# Designing a helical minibinder against Avd

A protein surface that mixes greasy and charged side chains poses a double problem: a binder must cover the nonpolar parts closely without leaving polar groups stripped of water and unpaired. The site considered here, on the diversity-generating retroelement protein Avd, is such a surface, with aromatic rings set among acidic and basic residues on its helices.

Target sequence: MVELSRMEVRADDVIQYGYIAVKQFPKSEKFVLATRITDTMWELAALISSAIDAQYNSDKIKLMKEADRELRKLRIMVRNSMKLGFLPFKKYEHWSKLNDELGRMIGAWMRQISNRKG

Starting minibinder, 72 residues: MRERLLDLIYLLMDFFFEMGAPESFFAEARELIREVRSGDLSSSEYLRIFRKLAEVHRRARRSFEARRRAEA

Folding the sequences together gives this model.
């Protein structure tokens, strides 16, 4: 009920805002970036869901480390979207805030699983 | 949760429309909308539908890449 469903909700928030953000990108040659961003966001969410569903803590931690790596890729692409002029600063700032919140949740969850004696 | 899945599917369909996706992807999306609307949305049903959406997106991405290469 609980913190796991909150993490999935946060990942969904990242995806929903991401679709809104990339919609305003130029459609032509720049769609390579938009499709890579959307692919990265869905992979991030899929890794989170798989980690929640995994039986063993070692698998959960492994999948969450992969999710963290996908999130780093997403941060780079979001920043480049702003630098290329496709994404206004206010939207970059909001999207970055959502990504940062998700990153903090991933880190906290990995720490909790590692510290099961709590 | 039902509303979140529906919103996500609609956003995905809007993206497919902008990219000129084949009609088969829209048919898959409409079928998933029916599933979301018609049943109880247990945790396992939510995850199953979410996984199907991720797979539909992955296949659509491959379709866009293949078209781009053929036109280059």
């Amino acid at each position: 009920m609980v913190e796991l469903s909150r993490m999935e909700v946060r990942a969904d928030d990242v995806i929903q805002y991401g679709y809104i953000a990339v919609k305003q990108f130029p459609k032509s040659e720049k769609f390579v970036l938009a499709t890579r961003i959307t692919d990265t966001m869905w992979e991030l969410a899929a890794l989170i869901s798989s980690a929640i569903d995994a039986q063993y803590n070692s698998d959960k931690i492994k999948l969450m480390k992969e999710a963290d790596r996908e999130l780093r890729k997403l941060r780079i692409m979001v920043r480049n979207s702003m630098k290329l002029g496709f994404l206004p600063f206010k939207k970059y700032e909001h999207w970055s805030k959502l990504n940062d919140e998700l990153g903090r949740m991933i880190g906290a969850w990995m720490r909790q699983i590692s510290n099961r004696k709590g | 949760m039902r509303e979140r899945l529906l919103d996500l599917i609609y956003l995905l369909m809007d993206f497919f429309f902008e990219m000129g996706a084949p009609e088969s992807f829209f048919a898959e999306a409409r079928e998933l909308i029916r599933e979301v609307r018609s049943g109880d949305l247990s945790s396992s049903e939510y995850l199953r539908i979410f996984r199907k959406l991720a797979e539909v997106h992955r296949r659509a991405r491959r379709s866009f890449e293949a078209r781009r290469r053929a036109e280059a």

All structures and binding outcomes described here come from computation, not from measurement.

The binder meets Avd with its first and third helices. Each design makes one mutation in the template, the best sequence so far, and is compared with it. Mutations always refer to the binder.

## Design 1: F15S

Binder F15, in helix 1, rests against target Y19 and T38. Replacing it with serine leaves predicted affinity about the same. The variant has no reliably modelled pose, however, so the tie is weak evidence that the ring is dispensable. The starting sequence remains the template.

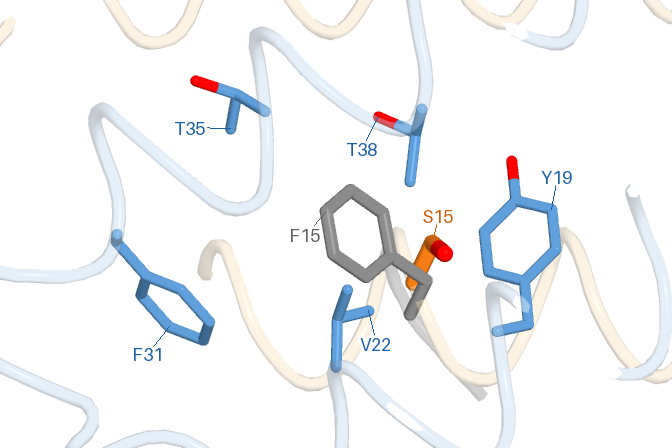
F15S laid onto the earlier design's pose near target Y19 and T38, with the old side chain gray, the new one orange and target residues blue. Each close-up shows one of several predicted models, with close polar atoms joined by dashes; only those that persist from model to model count as bonds in the text.

## Design 2: R61K

In helix 3, binder R61 forms a salt bridge with target D39. With lysine here, predicted affinity is essentially unchanged. K61 keeps the bridge and also touches target T35, suggesting that the two long cations do much the same job. The template stays as it is.

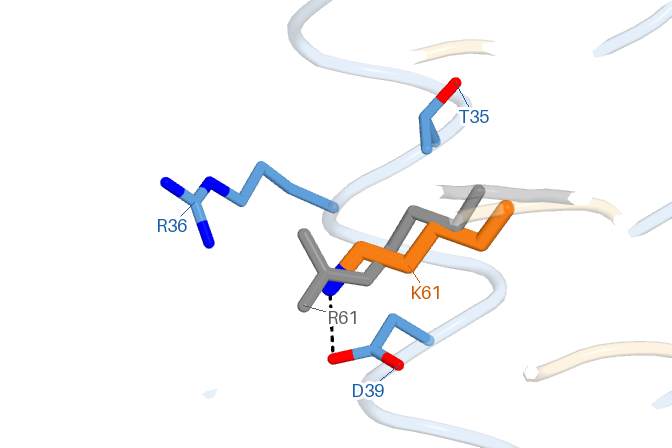
R61K beside target T35, R36 and D39.

## Design 3: H57I

Binder H57, in helix 3, hydrogen-bonds to target Y19 and T38 and lies against W42. Isoleucine lowers predicted affinity and is not kept. No dependable pose emerges, but a hydrocarbon side chain cannot make those hydrogen bonds, which may account for the loss.

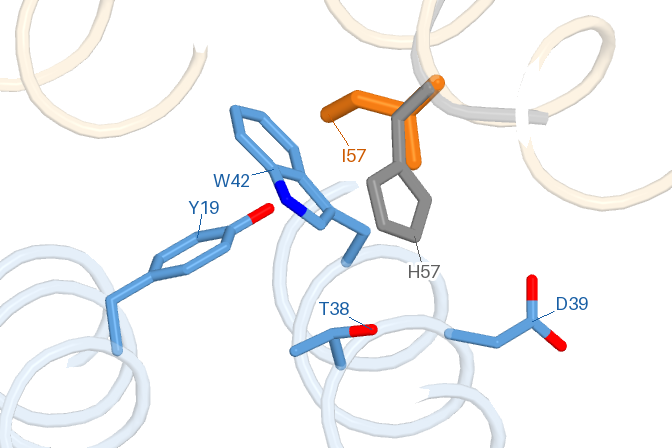
H57I laid onto the earlier design's pose among target Y19, T38 and W42.

## Design 4: R61N

This mutation exchanges binder R61, the salt-bridge partner of target D39, for a short, neutral amide. Predicted affinity is much higher, and R61N becomes the template.

N61 hydrogen-bonds to the backbone of target T35 and to T38 and D39. Target D39 also gains a hydrogen bond from binder H57 and a salt bridge from binder R62, although the like charge of binder E65 now lies nearby. A compact network of hydrogen bonds appears to suit this spot better than a long, flexible cation.

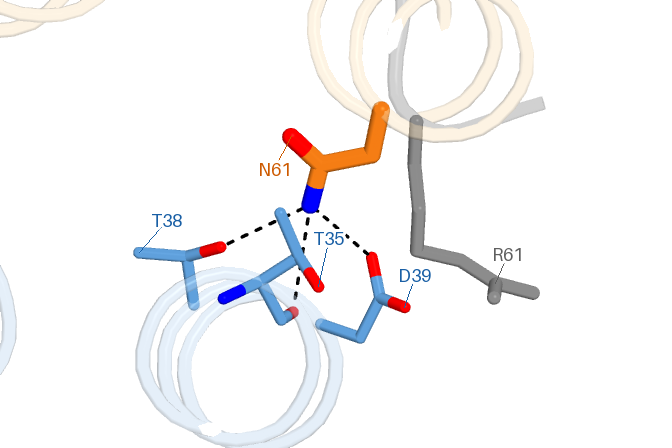
R61N with target T35, T38 and D39.

## Design 5: R4F

Early in helix 1, binder R4 makes salt bridges with target D12 and D13 and a backbone hydrogen bond to Q16. Phenylalanine gives a far lower predicted affinity. The ring lies against target D12 and Q16, but that packing is probably poor compensation for leaving two carboxylates without their cation. R4 stays.

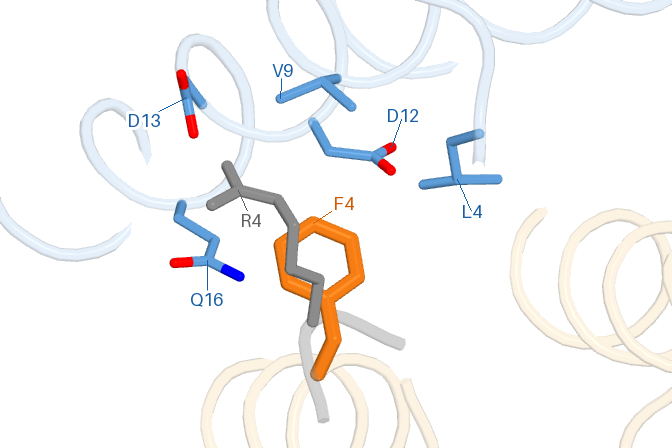
R4F near target D12, D13 and Q16.

## Design 6: L11Y

Binder L11, in helix 1, contacts target Q16 and Y19. Predicted affinity falls when it becomes tyrosine, so leucine is retained. Y11 keeps both neighbors and reaches target I20 as well. The contacts offer no clear cause, and they show that touching more residues need not help.

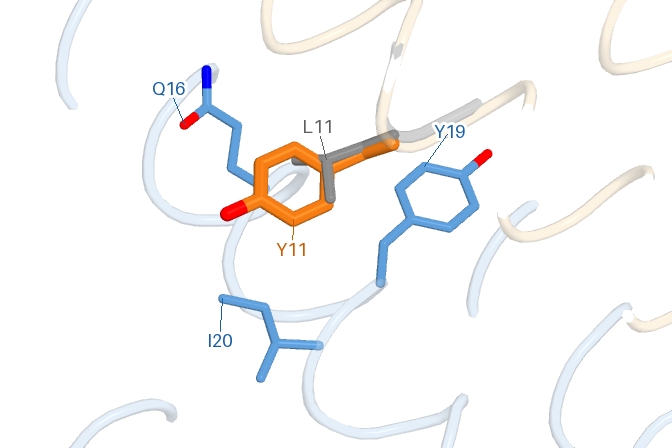
L11Y against target Q16, Y19 and I20.

## Design 7: R62Q

Glutamine replaces binder R62, the helix 3 residue that now pairs with target D39. Predicted affinity holds steady, and the template is unchanged. Q62 makes no lasting contact with Avd, but binder E65 also ceases to sit near target D39. Either the lost attraction and the lost repulsion cancel, or the bridge contributes little.

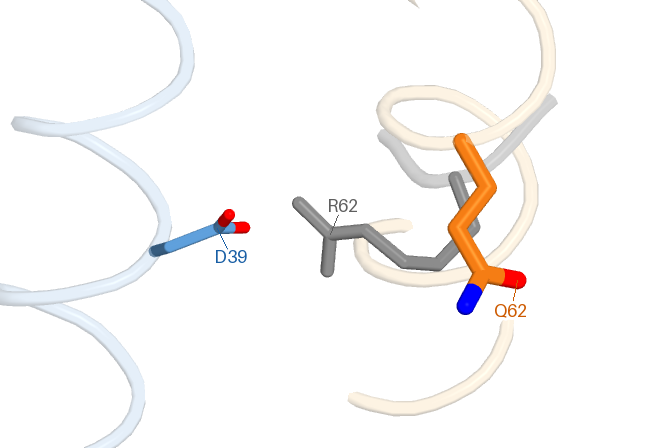
R62Q and target D39.

## Design 8: R4E

Here the charge of binder R4, which bridges target D12 and D13, is reversed. The result is a much lower predicted affinity, and the mutation is dropped. The backbone hydrogen bond to target Q16 survives, but E4 faces two like charges. Taken with R4F, this suggests that the acidic pair needs a positive partner.

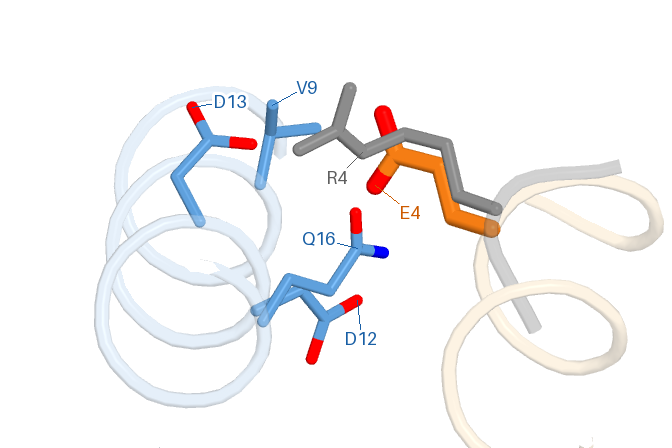
R4E facing target D12, D13 and Q16.

## Design 9: L12Y

Binder L12, in helix 1, leans on target Y19. Tyrosine reduces predicted affinity sharply and is set aside. Its ring touches both Y19 and W42 of the target, while hydrogen bonds from binder R4 to target Q16 and from binder H57 to target D39 disappear. The added bulk may disturb how the helices sit.

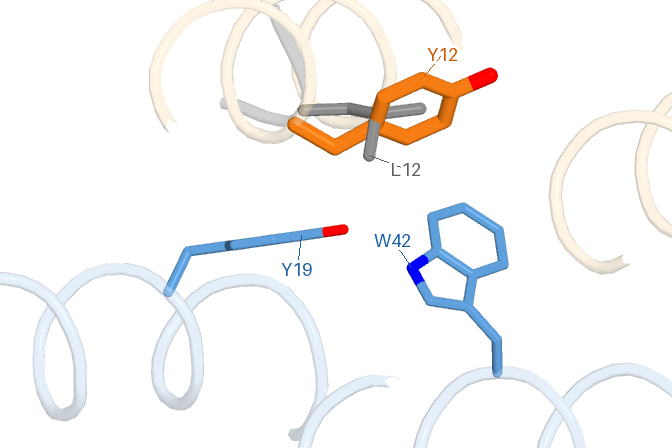
L12Y with target Y19 and W42.

## Design 10: N61Q

Binder N61 hydrogen-bonds to target T35, T38 and D39, and glutamine offers the same amide on a chain one methylene longer. Predicted affinity is far lower. Q61 merely touches target T35, with none of the hydrogen bonds, and binder R62 loses its bridge to target D39. The network evidently depends on reach as well as chemistry. N61 remains.

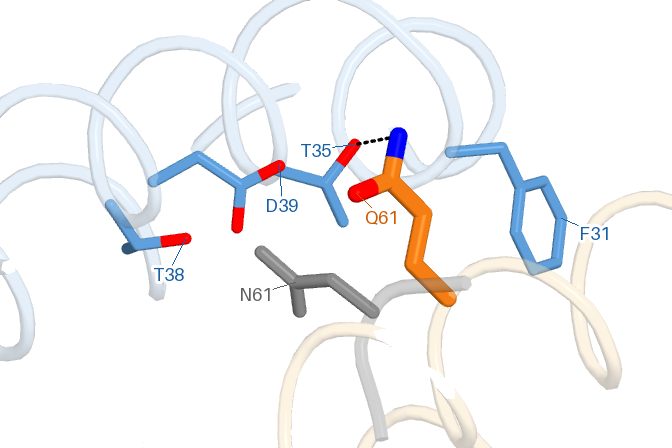
N61Q near target T35, T38 and D39.

## Design 11: F50Y

In helix 3, binder F50 sits against target W42 and A45. Adding a hydroxyl to make tyrosine yields a lower predicted affinity, and the template stands. Y50 has the same two neighbors and gains no hydrogen bond with Avd, so the extra size or polarity may be a burden on this nonpolar patch.

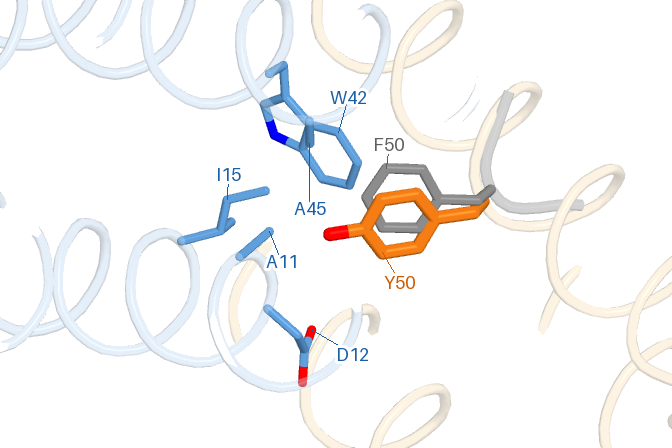
F50Y beside target W42 and A45.

## Design 12: M19L

Binder M19, in helix 1, lies against target K30 and F31. With leucine, predicted affinity drops steeply, so methionine stays. L19 still touches both residues, and the contacts alone do not explain the drop. A branched side chain may fit less closely than a slender, flexible one.

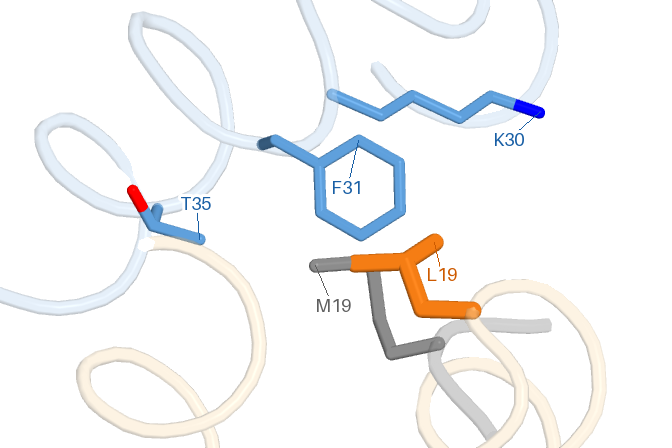
M19L with target K30 and F31.

## Design 13: F64Y

Binder F64, in helix 3, also contacts target F31. The tyrosine variant has lower predicted affinity and is not adopted. Y64 still meets that ring, but binder M19 loses target K30 and binder R68 loses target F31. The hydroxyl perhaps unsettles the side chains clustered here.

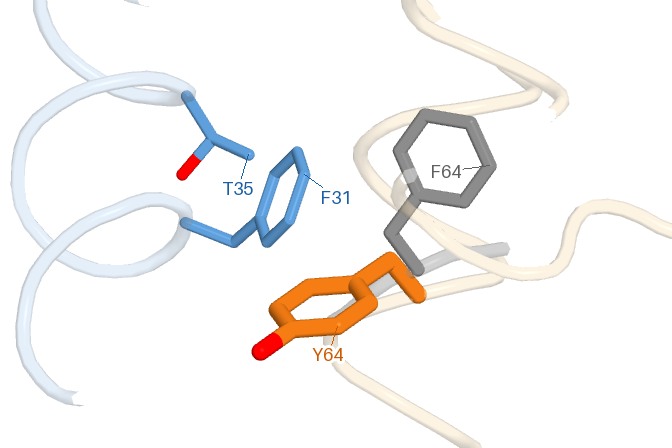
F64Y near target F31 and T35.

## Design 14: M19V

Valine now takes the place of binder M19, the neighbor of target K30 and F31. Predicted affinity is much lower, and the template keeps methionine. V19 touches target F31 but no longer K30. Short reach may contribute, although leucine touches both and also fares badly, so shape probably matters too.

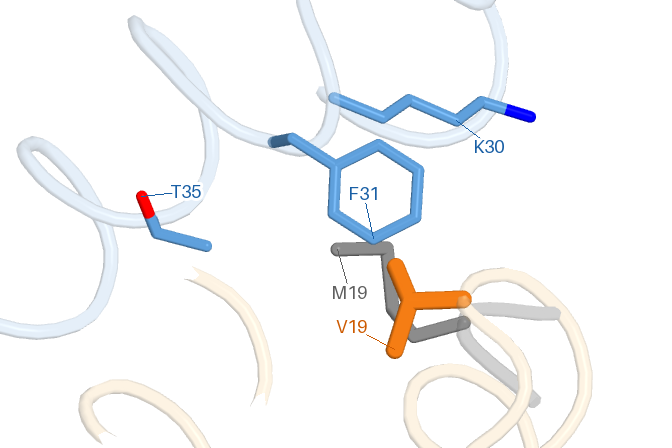
M19V near target K30 and F31.

## Design 15: E65F

Binder E65, in helix 3, lies close to the like charge of target D39. Substituting phenylalanine brings a large fall in predicted affinity, and E65 is retained. The ring only grazes target F31, and binder R62 loses its bridge to target D39. Since R62Q gives up that bridge harmlessly, the explanation is incomplete; a largely exposed ring may simply be unsuitable here.

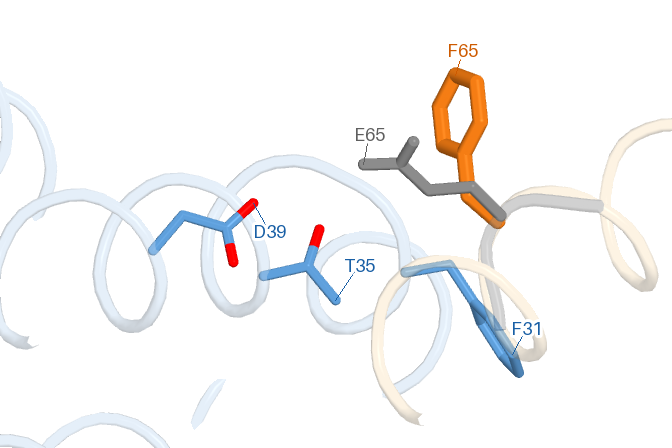
E65F among target F31, T35 and D39.

## Design 16: M19F

This design puts an aromatic ring in place of binder M19, against target K30 and F31. Predicted affinity is again far lower, and M19 stays. F19 keeps both contacts, but distant ones vanish, including binder L11 with target Y19 and binder A54 with target W42. All three replacements are hydrophobic, which points to methionine's unbranched, adaptable shape as the useful property.

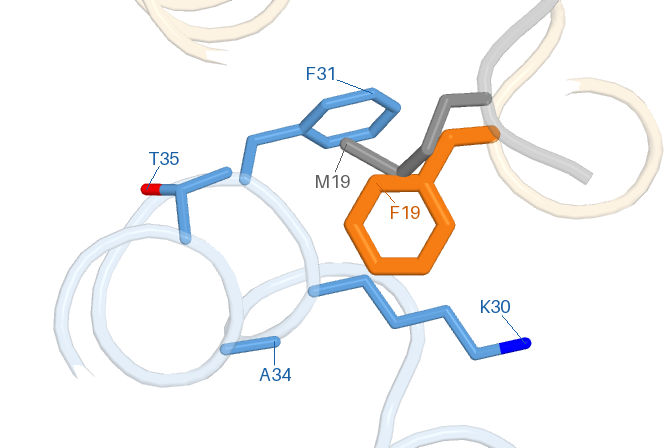
M19F beside target K30, F31 and A34.

## Design 17: F15L

In the current template, binder F15 nestles among target Y19, V22 and A34. Leucine makes predicted affinity much lower and is discarded. Its pose is too uncertain to interpret, though a smaller side chain might underfill the space. The earlier tie for F15S is against a template with much lower predicted affinity, so the ring's value may show only once N61 is present.

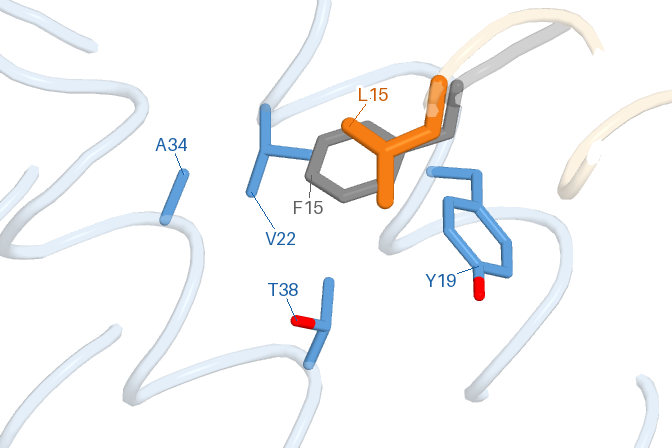
F15L with target Y19, V22, A34 and T38.

## Design 18: F50V

Binder F50, which contacts target W42 and A45, is shortened to valine. Predicted affinity rises, and F50V joins R61N in the template.

V50 touches only target A45. Binder L12 moves from target Y19 to W42, while binder L8 gains target D12 and binder F15 gains target T38. Given the loss with the larger tyrosine, a small side chain plausibly lets the helices settle better. The two hydrogen bonds lost with L12Y disappear here too, so neither seems essential.

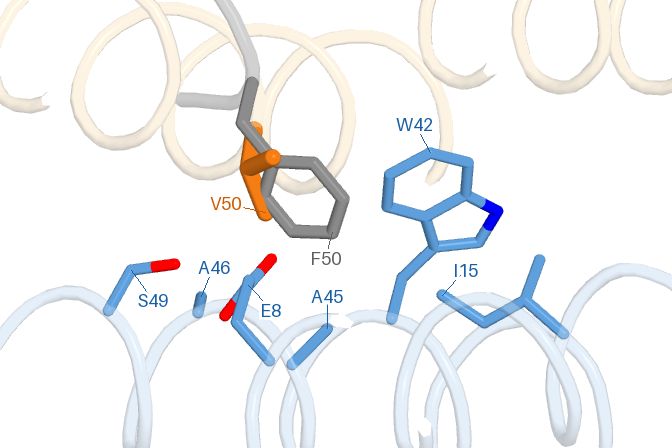
F50V near target W42 and A45.

## Design 19: L47R

Binder L47, in helix 3, touches target E8, S49, I52 and D53. With arginine, predicted affinity is higher, and the mutation is carried forward.

R47 keeps all four neighbors and adds salt bridges to target E8 and D53. Its hydrocarbon stem can pack as leucine does while its charged tip pairs with the acids. This apparently outweighs the loss of a hydrogen bond from binder Y46 to target D12 and of binder R51's contacts with target S49 and S50.

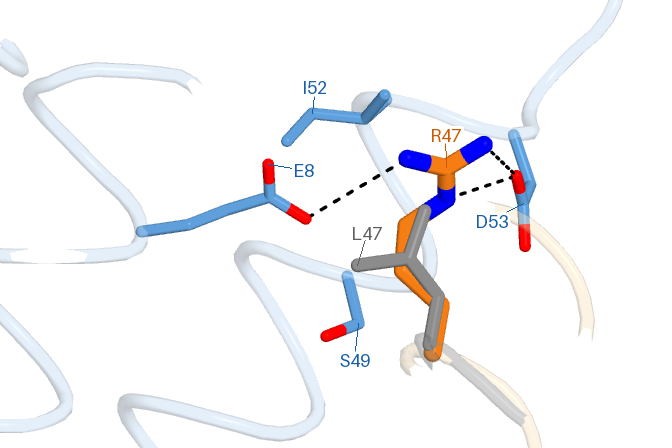
L47R among target E8, S49, I52 and D53.

## The final design

The best design combines R61N, F50V and L47R. Its predicted affinity is much higher than that of the starting binder, and its interface is modelled with confidence.

Final sequence: MRERLLDLIYLLMDFFFEMGAPESFFAEARELIREVRSGDLSSSEYRRIVRKLAEVHRRANRSFEARRRAEA

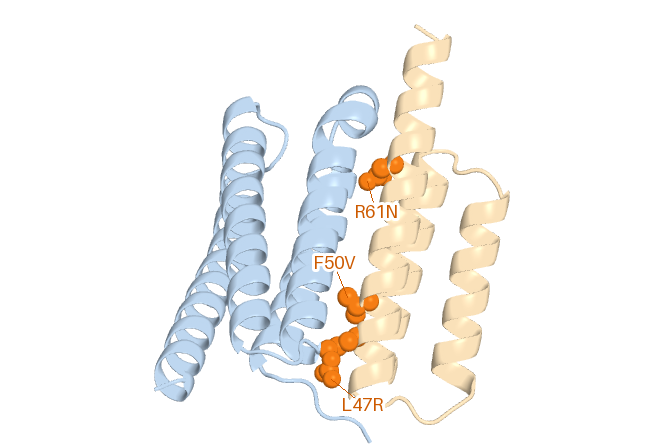
The whole final complex, with the target pale blue, the binder pale orange and side chains that differ from the start as orange spheres.

## What Avd wants from a binder

The predictions favor positive charge opposite two acidic pairs: binder R4 at target D12 and D13, and binder R47 at target E8 and D53. Around target T35, T38 and D39, they favor precisely placed hydrogen bonds, with asparagine at binder position 61 preferred to arginine, lysine or glutamine. Binder H57 supplies neighboring hydrogen bonds to target Y19, T38 and W42. Position 62 tolerates losing its charge, whereas position 65 does better with glutamate than phenylalanine; in the final model, binder E65 pairs with target T35 and R36.

On the nonpolar surface, the predictions reward fit over size. They favor binder leucines 11 and 12 by target Y19 and W42, a phenylalanine at position 15 by target Y19, V22 and A34, and a small valine at position 50 by target A45. Target F31 is best served, among the residues tried, by binder M19 and F64.

The changes to avoid, by these predictions, are removing the cation at binder position 4, making position 57 aliphatic, lengthening the amide at 61, putting a branched or aromatic residue at 19, and introducing tyrosine at 11, 12, 50 or 64.